Substitutions in an antibody Fv against an HTH merR-type domain-containing protein

The target is an HTH merR-type domain-containing protein, or possibly one domain of it: MTAGTPLGRIDDDDYPAYTMGRAAEMLGTTPAFLRALGEARLITPLRSEGGHRRYSRYQLRIAARAREMVDQGTAIEAACRIIILEDQLEEAQRINEELRSGGAEASGDSSGSGRPAR

The starting Fv, numbered sequentially along each chain, is: VH: QVQLLESGGKLVKPGGSLRLSCAASGFTFSNSGMIWIRQAPGKGLEWISYINKDGSTTIYADSLMGRFTISRDNAKNSLYLQMNSLRTEDTAVYYCARPEGPSDSDPDVDDYSYHWGQGTLVTVSS VL: DIVMTQSPLSLPVTPGEPASISCRSSQSVTYSGYLKELEWYLQKPGQSPQLLIYLASYRASGVPDRFSGSGSGTDFTLKISRVEAEDAGVYYCMQIFQGPRTFGGGTKVEIK

Folding the sequences together gives this model.
């Protein structure tokens, strides 16, 4: 079994389109589950231009990863921690790949770089 | 109301280049990803390219073989498609499109729709 | 790229009768077992395409409730409960599961 479904290449996943009720319905879960993900700081609803709380498709995919793990027996707090760590690892791997393909002049250093955190 | 207007389509010879533009109004352009889609005469739709809101992420259909470049100018509310090494199979109507923006008039209802331009015709012929 | 296969390619329909259009993907377009990342579009003669259904089963704004979508995994269906003359056109499914997004080949609905 893969360590979770890969995100794949998706487009325009930042737009906050979906209400909490619709998000819960799409995921076969409850608003309480989504709030628990927010309390664990895995997902915080975004705001539309009119100020209404909404989820993006990116956030729905993250919540779906959490739901799948919980359905397989992982405690929700542990699922959230695993997803956060997986995303941080993916970002670290991406940065490492850029440094390697950026050429030999990149010598490991302490200069600040874009920080992972989502 | 959202409006998208493509321009720049014309007759070009194979091997040529052409830049398409899409003028956007009626929404906050800098908050929205944008898409190019094409349709060859008498054929189906083909998704070709996406660019996110700040231009940091671009995605292309593999069939383009690196010949097209999507770009945007958020100060001018404009989306572009630079097409190089054009081939006869690139003959199509090219549409720009925006993914759905939420309606803020009803907080309990999704407002999920896409807006499309009317398209601009590119003909590649010797 | 994910290949989307539609059937039938052409569908003549008598007004008032139901219509059903099938879309099959070469791999699952359901993310993590839950998100059915498929859309349906209608292109009426001489017009730009318009979104009908998003996330497999949700009607876009202004779409009549005679349109419904269903399915999961690799198999999806668009149904029109009572076809009207204005429903004529070419229907496309499109997966949004991964980039590049890909359309089905289209189903032409003709009013007899």
């Amino acid at each position: 079994m893969t360590a979770g479904t890969p995100l794949g290449r998706i487009d325009d996943d930042d737009y906050p389109a979906y209400t909490m009720g619709r998000a819960a319905e799409m995921l076969g879960t409850t608003p309480a589950f989504l709030r628990a993900l927010g309390e664990a700081r895995l997902i915080t609803p975004l705001r539309s231009e009119g100020g209404h709380r909404r989820y993006s498709r990116y956030q729905l995919r993250i919540a779906a990863r959490a739901r799948e793990m919980v359905d397989q027996g992982t405690a929700i707090e542990a699922a959230c921690r695993i997803i956060i760590l997986e995303d941080q690892l993916e970002e670290a791997q991406r940065i490492n790949e850029e440094l390697r393909s950026g050429g030999a002049e990149a010598s490991g250093d302490s200069s600040g770089s874009g920080r992972p955190a989502r | 109301q959202v409006q998208l207007l493509e321009s720049g389509g014309k007759l070009v010879k194979p091997g040529g280049s052409l830049r398409l533009s899409c003028a956007a109004s009626g929404f906050t352009f800098s908050n929205s990803g944008m898409i190019w889609i094409r349709q060859a005469p008498g054929k189906g739709l083909e998704w070709i390219s996406y660019i996110n809101k700040d231009g940091s992420t671009t995605i292309y259909a593999d069939s383009l073989m690196g010949r097209f470049t999507i770009s945007r100018d958020n100060a001018k509310n404009s989306l572009y498609l630079q097409m190089n090494s054009l081939r006869t199979e690139d003959t199509a109507v090219y549409y720009c499109a925006r993914p759905e923006g939420p309606s803020d008039s009803d907080p309990d209802v999704d407002d999920y729709s896409y807006h499309w331009g009317q398209g601009t015709l590119v003909t590649v012929s010797s | 790229d994910i290949v989307m296969t539609q059937s039938p390619l052409s569908l003549p329909v008598t007004p008032g009768e139901p219509a059903s259009i099938s879309c099959r993907s070469s791999q699952s377009v359901t993310y993590s077992g839950y998100l059915k990342e498929l859309e349906w579009y209608l292109q009426k003669p001489g017009q730009s395409p318009q979104l009908l259904i998003y996330l497999a089963s949700y009607r876009a704004s202004g779409v009549p409730d005679r349109f419904s979508g269903s399915g999961s995994g690799t198999d999806f269906t668009l149904k029109i409960s009572r076809v009207e003359a204005e429903d004529a056109g070419v229907y496309y499914c499109m997966q949004i599961f991964q980039g590049p997004r890909t359309f089905g080949g289209g189903t032409k609905v003709e009013i007899k």

All structures here are modeled, so every effect on binding is a prediction rather than a measurement.

The first step makes heavy G33D in CDR-H1, where the glycine only grazes target D12. The substitution is predicted to be severely damaging, and the starting design stays. The variant cannot be placed reliably on the target. A likely reason is that aspartate adds both bulk and negative charge beside the target's acidic run of D11 to D14.

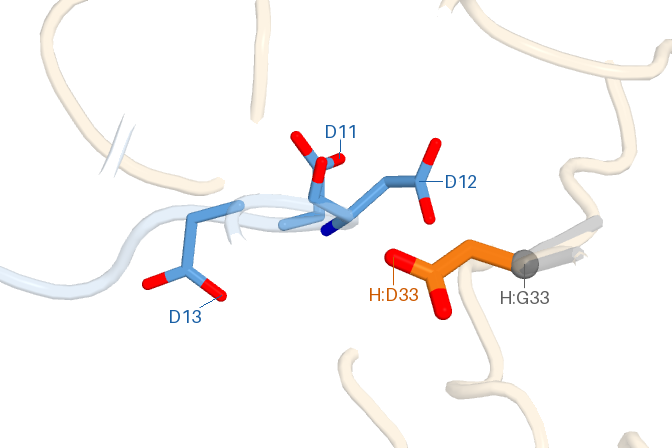
Heavy G33D is laid onto the earlier design's pose, with the old residue in gray, the new side chain in orange and target D11, D12 and D13 in blue. Each close-up shows one of several predicted models, with close polar atoms joined by dashes; a bond that most other predictions lack is treated as absent in the text.

The next step pairs heavy E100G and Y112I in CDR-H3. The glutamate brushes target Y15, and the tyrosine rests against target Y18. The pair is predicted to boost binding, and both substitutions enter the best design so far. Heavy G100 still only brushes Y15, while I112 touches target A17 as well as Y18. Elsewhere, heavy D110 gains a hydrogen bond to target T19, and light Y54 meets target M26. The loop may settle better with a compact side chain, a flexible glycine or one less negative charge, but neither substitution can be credited alone.

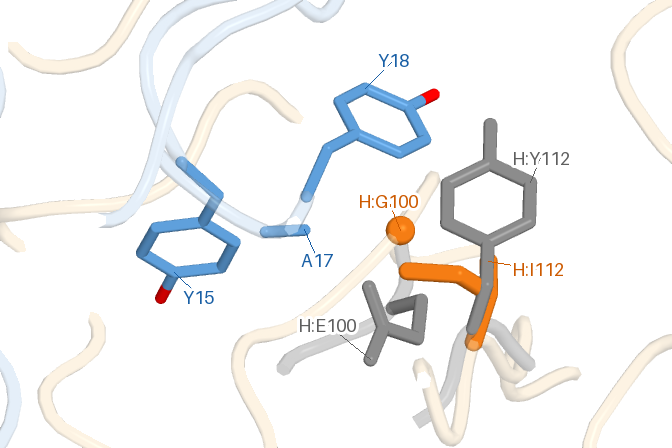
Heavy Y112I and E100G are shown with target Y15, A17 and Y18.

In CDR-L1, light Y31G is tried together with light E39F. Y31 lies against target R61 and R65, whereas E39 has no lasting contact with the target. This variant ranks far worse than the best design so far and is dropped. No dependable model of the complex emerges. Losing the ring could be responsible, though a phenylalanine at position 39 might also disturb the Fv itself.

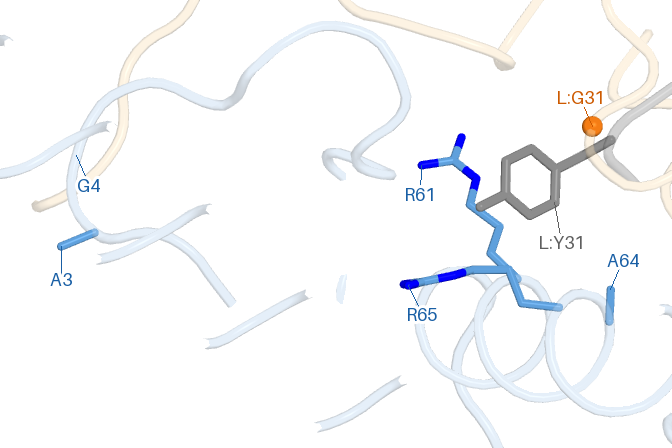
Light Y31G is shown with target A3, G4, R61, A64 and R65.

Light L35Y replaces a CDR-L1 leucine that sits among the target's helical residues L27, L60, R61 and A64. The result is expected to be a much weaker binder, so leucine stays. With no credible bound arrangement to inspect, the plausible inference is that this largely hydrophobic pocket cannot take a longer ring with a polar tip.

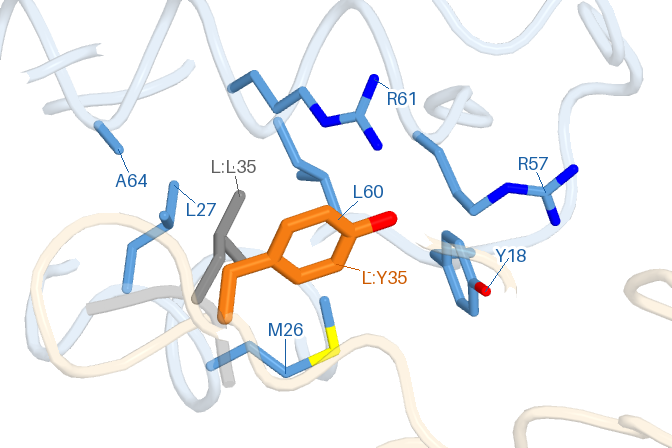
Light L35Y appears among target residues including L27, L60, R61 and A64.

Light Y31F removes only the hydroxyl from the ring that touches target R61 and R65. It is predicted to be tolerated, with no clear gain, and is not carried forward. Phenylalanine keeps both contacts and also reaches target L7 and A64. The hydroxyl therefore seems dispensable, which fits a ring whose job is to lie flat against long arginine side chains.

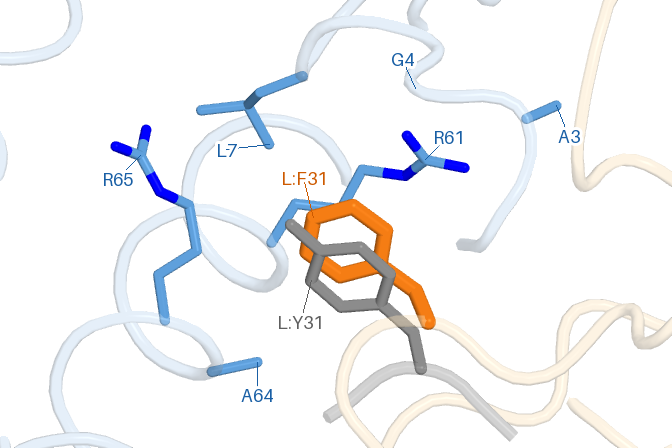
Light Y31F is drawn with target residues including L7, R61, A64 and R65.

Light E37I changes the CDR-L1 glutamate that forms salt bridges with target R57 and R61. The substitution is predicted to diminish binding sharply and is discarded. The model no longer settles on a binding position. Isoleucine cannot pair with either arginine, so it probably leaves two positive charges uncompensated within the interface.

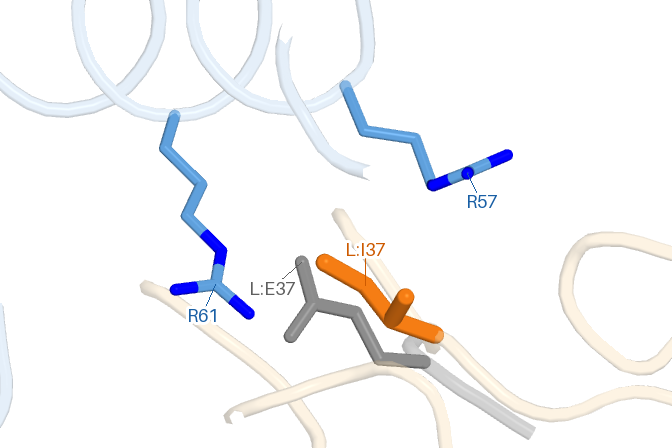
Light E37I is shown beside target R57 and R61.

Light Y31K puts lysine in place of the ring against target R61 and R65. It ranks far below the best design so far, and tyrosine is retained. The complex is too uncertain to yield contacts. Lysine lacks the flat face that tyrosine and phenylalanine share, and its charge is likely to repel the two arginines.

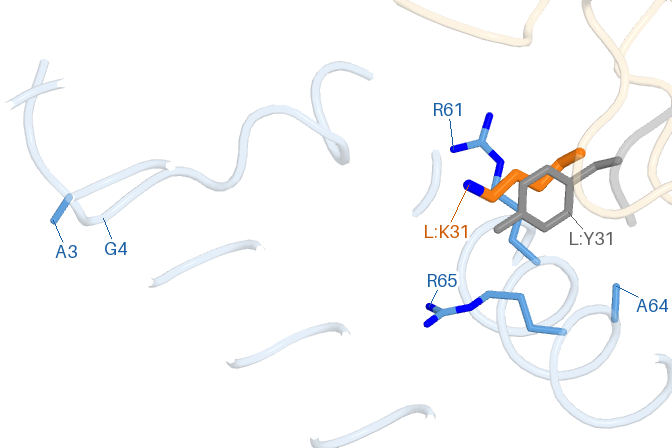
Light Y31K is shown near target A3, G4, R61, A64 and R65.

Back in CDR-H3, one step combines heavy P107Y with I112Y, which restores the starting residue at 112. The proline touches target H52, and the isoleucine touches target A17 and Y18. Predicted binding is essentially unchanged, and neither substitution is adopted. Heavy Y107 gives up the H52 contact but hydrogen-bonds through its backbone to target R54, and Y112 touches only Y18. This hints that isoleucine at 112 is not essential to the earlier gain, although the two substitutions here could be offsetting each other.

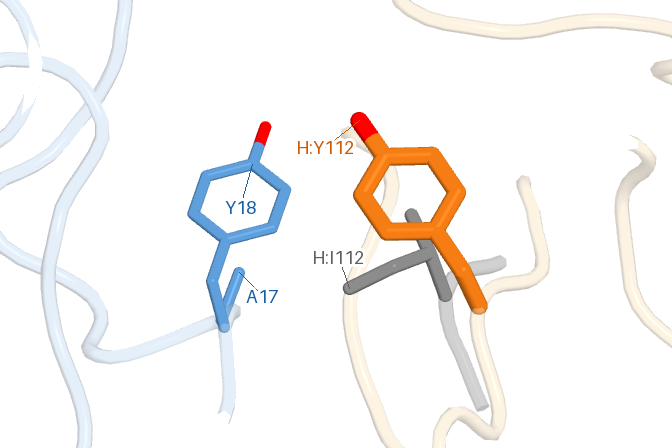
Heavy I112Y is drawn with target A17 and Y18.

Heavy Y50H alters a CDR-H2 tyrosine that leans on target D11 and hydrogen-bonds to its backbone. The variant ranks about level with the best design so far, which stays as it is. Histidine makes no persistent contact with the target, so the tyrosine's interactions appear to contribute little.

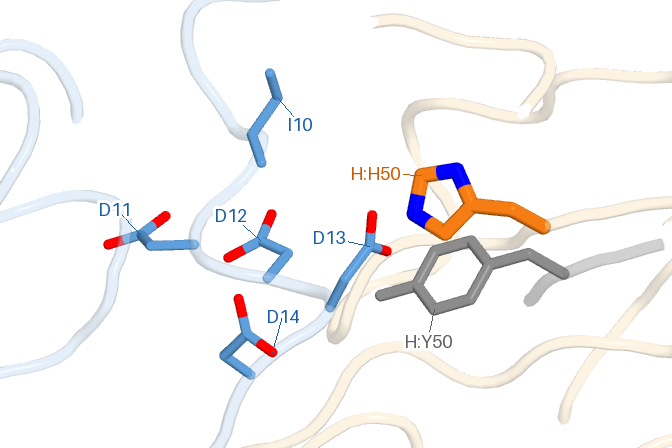
Heavy Y50H is shown alongside the target stretch from I10 to D14.

Another step couples light Y31G with light L35I. The tyrosine contacts target R61 and R65, and the leucine occupies the pocket of target L27, L60, R61 and A64. Together the substitutions are predicted to be highly damaging, and both are left behind. No trustworthy placement is found. The missing ring is again a suspect, but isoleucine branches nearer the backbone than leucine and may fit the pocket poorly. The two effects cannot be separated.

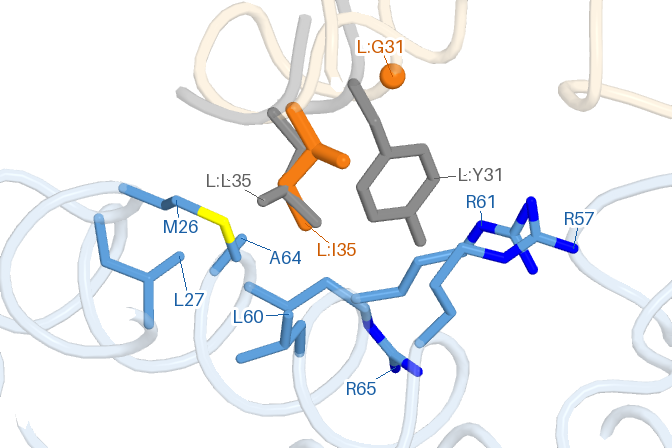
Light L35I and Y31G appear with target residues including L27, L60, R61, A64 and R65.

In CDR-L3, light I96N replaces an isoleucine that presses against target R57 and hydrogen-bonds to it through the backbone. This variant ranks worse and is not kept. Asparagine preserves both interactions, but contacts fall away elsewhere: heavy D110 loses a hydrogen bond to target T19, heavy I112 leaves target A17, and light L55 leaves target Y18. Heavy I59 does gain a contact with target D11. The local contacts do not explain the decline, though the hydrophobic side chain may help support the neighboring loops.

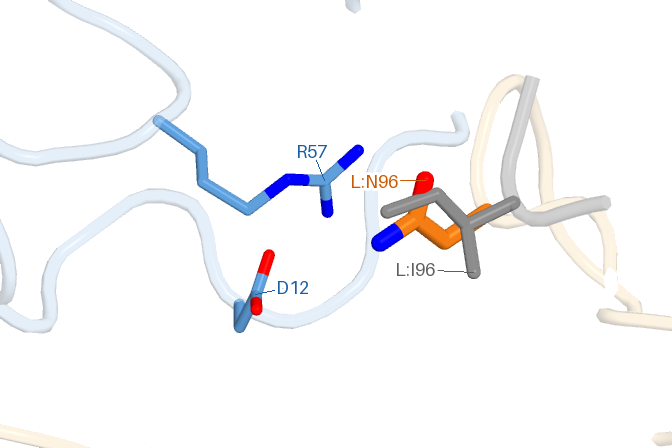
Light I96N is shown with target D12 and R57.

Heavy Y50R and light R101K are then made together. Heavy Y50 contacts target D11, while light R101, in CDR-L3, forms salt bridges with target D11 and D12 and sits near the like charge of target R57. The pair is predicted to be tolerated without advantage, so the best design so far stands. The Fv shifts on the target. Heavy R50 now forms salt bridges with target D11 and D13, whereas light K101 loses its acidic partners and remains close to R57. One arginine may be taking over from the other at the acidic loop.

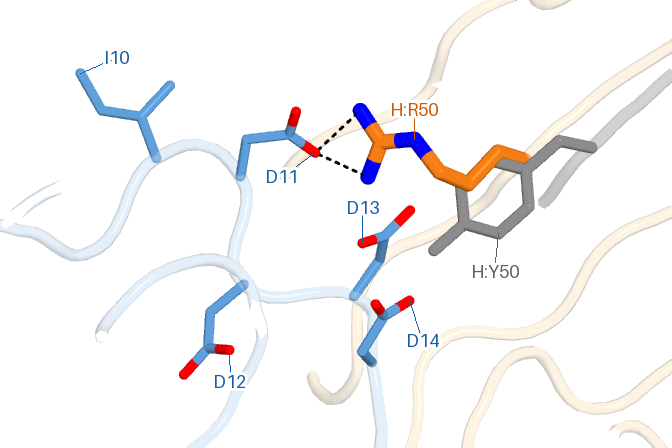
Heavy Y50R is drawn beside target I10, D11, D12, D13 and D14.

Light L35S comes with light Y58A. The leucine fills the pocket around target L27 and L60, and the CDR-L2 tyrosine covers target R22, E25 and M26. A much weaker binder is expected, and both original residues stay. The modeling gives no convincing complex. Shrinking both side chains probably strips hydrophobic contact from two patches at once, though the share of each is unknown.

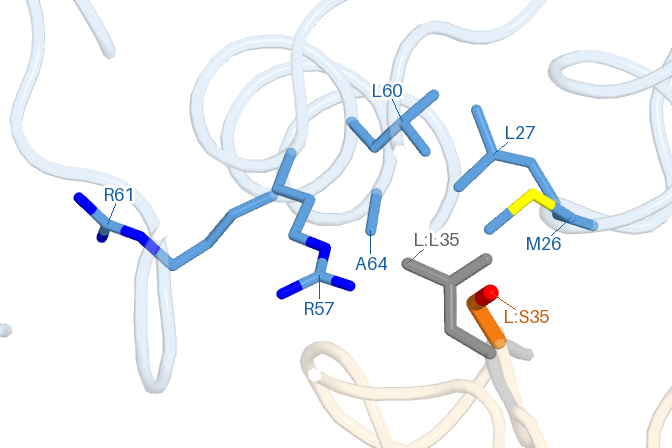
Light L35S is shown with target M26, L27, R57, L60, R61 and A64.

Light E37T places a small polar residue where glutamate pairs with target R57 and R61. It is predicted to diminish binding greatly and is set aside. As with isoleucine, the bound position is unresolved. Both replacements are uncharged and branch close to the backbone, which suggests that the site needs glutamate's charge and reach, and that polarity alone is insufficient.

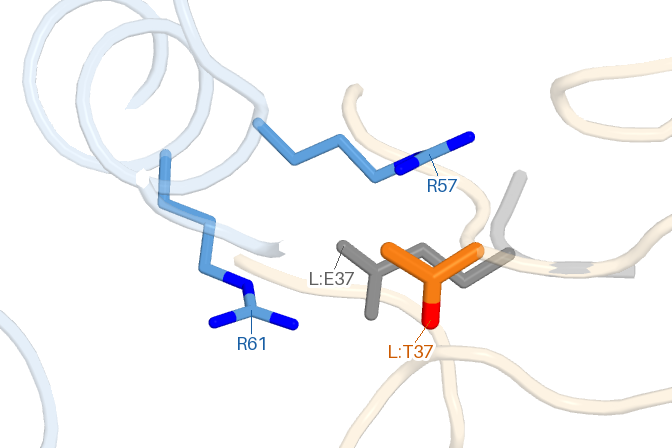
Light E37T appears next to target R57 and R61.

Heavy S32M lengthens a CDR-H1 side chain that touches target Y15. It is expected neither to help nor to hurt, and serine is kept. Methionine contacts the same tyrosine and finds no new partner, so its extra length seems to go unused.

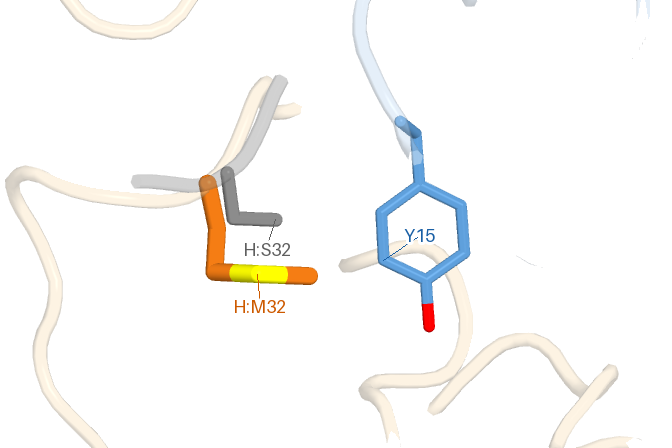
Heavy S32M is shown with target Y15, with the old binder laid onto the new pose.

Heavy P99R replaces a proline near the base of CDR-H3 that makes no consistent contact with the target. The substitution is predicted to be advantageous and joins the best design so far. Arginine forms a salt bridge with target D12 and lies against both D12 and Y15. Hydrogen bonds also appear from the backbone of heavy T28 to target E49 and from heavy D104 to target S48, while heavy P102 loses its contact with Y15. The new charge pair is the likeliest reason, although removing proline may also let the loop adjust.

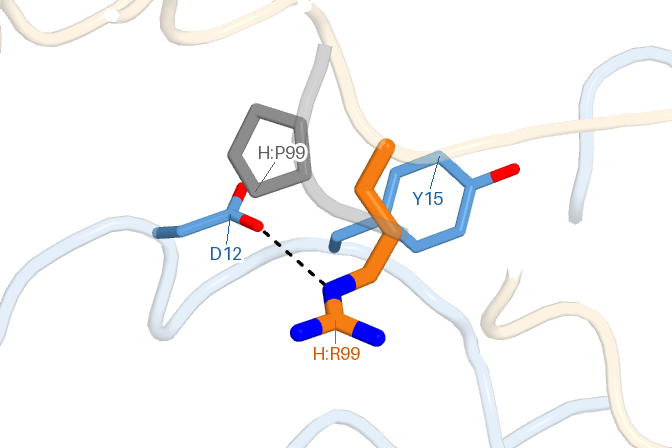
Heavy P99R is shown with target D12 and Y15, with the old binder laid onto the new pose.

The best design overall carries heavy P99R, E100G and Y112I, with the light chain unchanged. It ranks far better than the start, and its interface is predicted with moderate confidence. Its sequence is: VH: QVQLLESGGKLVKPGGSLRLSCAASGFTFSNSGMIWIRQAPGKGLEWISYINKDGSTTIYADSLMGRFTISRDNAKNSLYLQMNSLRTEDTAVYYCARRGGPSDSDPDVDDISYHWGQGTLVTVSS VL: DIVMTQSPLSLPVTPGEPASISCRSSQSVTYSGYLKELEWYLQKPGQSPQLLIYLASYRASGVPDRFSGSGSGTDFTLKISRVEAEDAGVYYCMQIFQGPRTFGGGTKVEIK

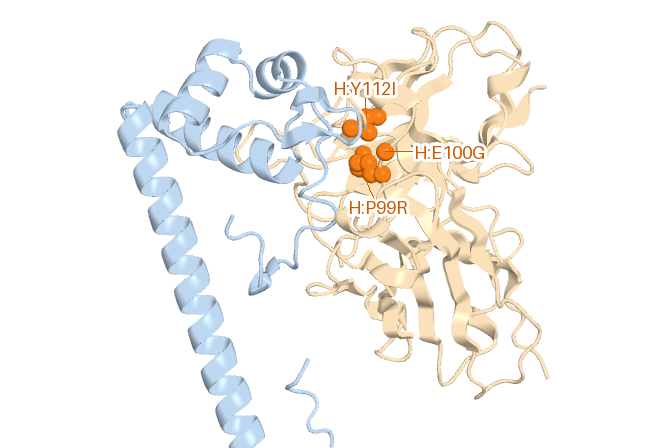
The whole final complex is shown with the target in pale blue, the binder in pale orange and the side chains that differ from the start as orange spheres.

Against this target, the predictions favor a light chain that closely matches the helical surface around target R57 and R61. That means glutamate at light 37 to pair with both arginines, leucine at light 35 for the pocket by target L27 and L60, and an aromatic ring, tyrosine or phenylalanine, at light 31. At light 96, hydrophobic isoleucine is preferred to asparagine. Uncharged replacements at light 37, lysine at light 31 and tyrosine at light 35 are best avoided. Glycine at light 31 and isoleucine or serine at light 35 also look risky, though each appears only alongside another substitution.

On the heavy chain, the predictions favor arginine at 99 facing the target's acidic loop, and disfavor aspartate at 33 beside the same loop. Positive charge there is no guarantee of a gain, since heavy Y50R with light R101K only breaks even. Glycine at heavy 100 and isoleucine at heavy 112 are favored as a pair near target Y15, A17 and Y18. Heavy 32, 50 and 107 appear more permissive in the variants tried, so the heavy loops look to offer more room for change than CDR-L1.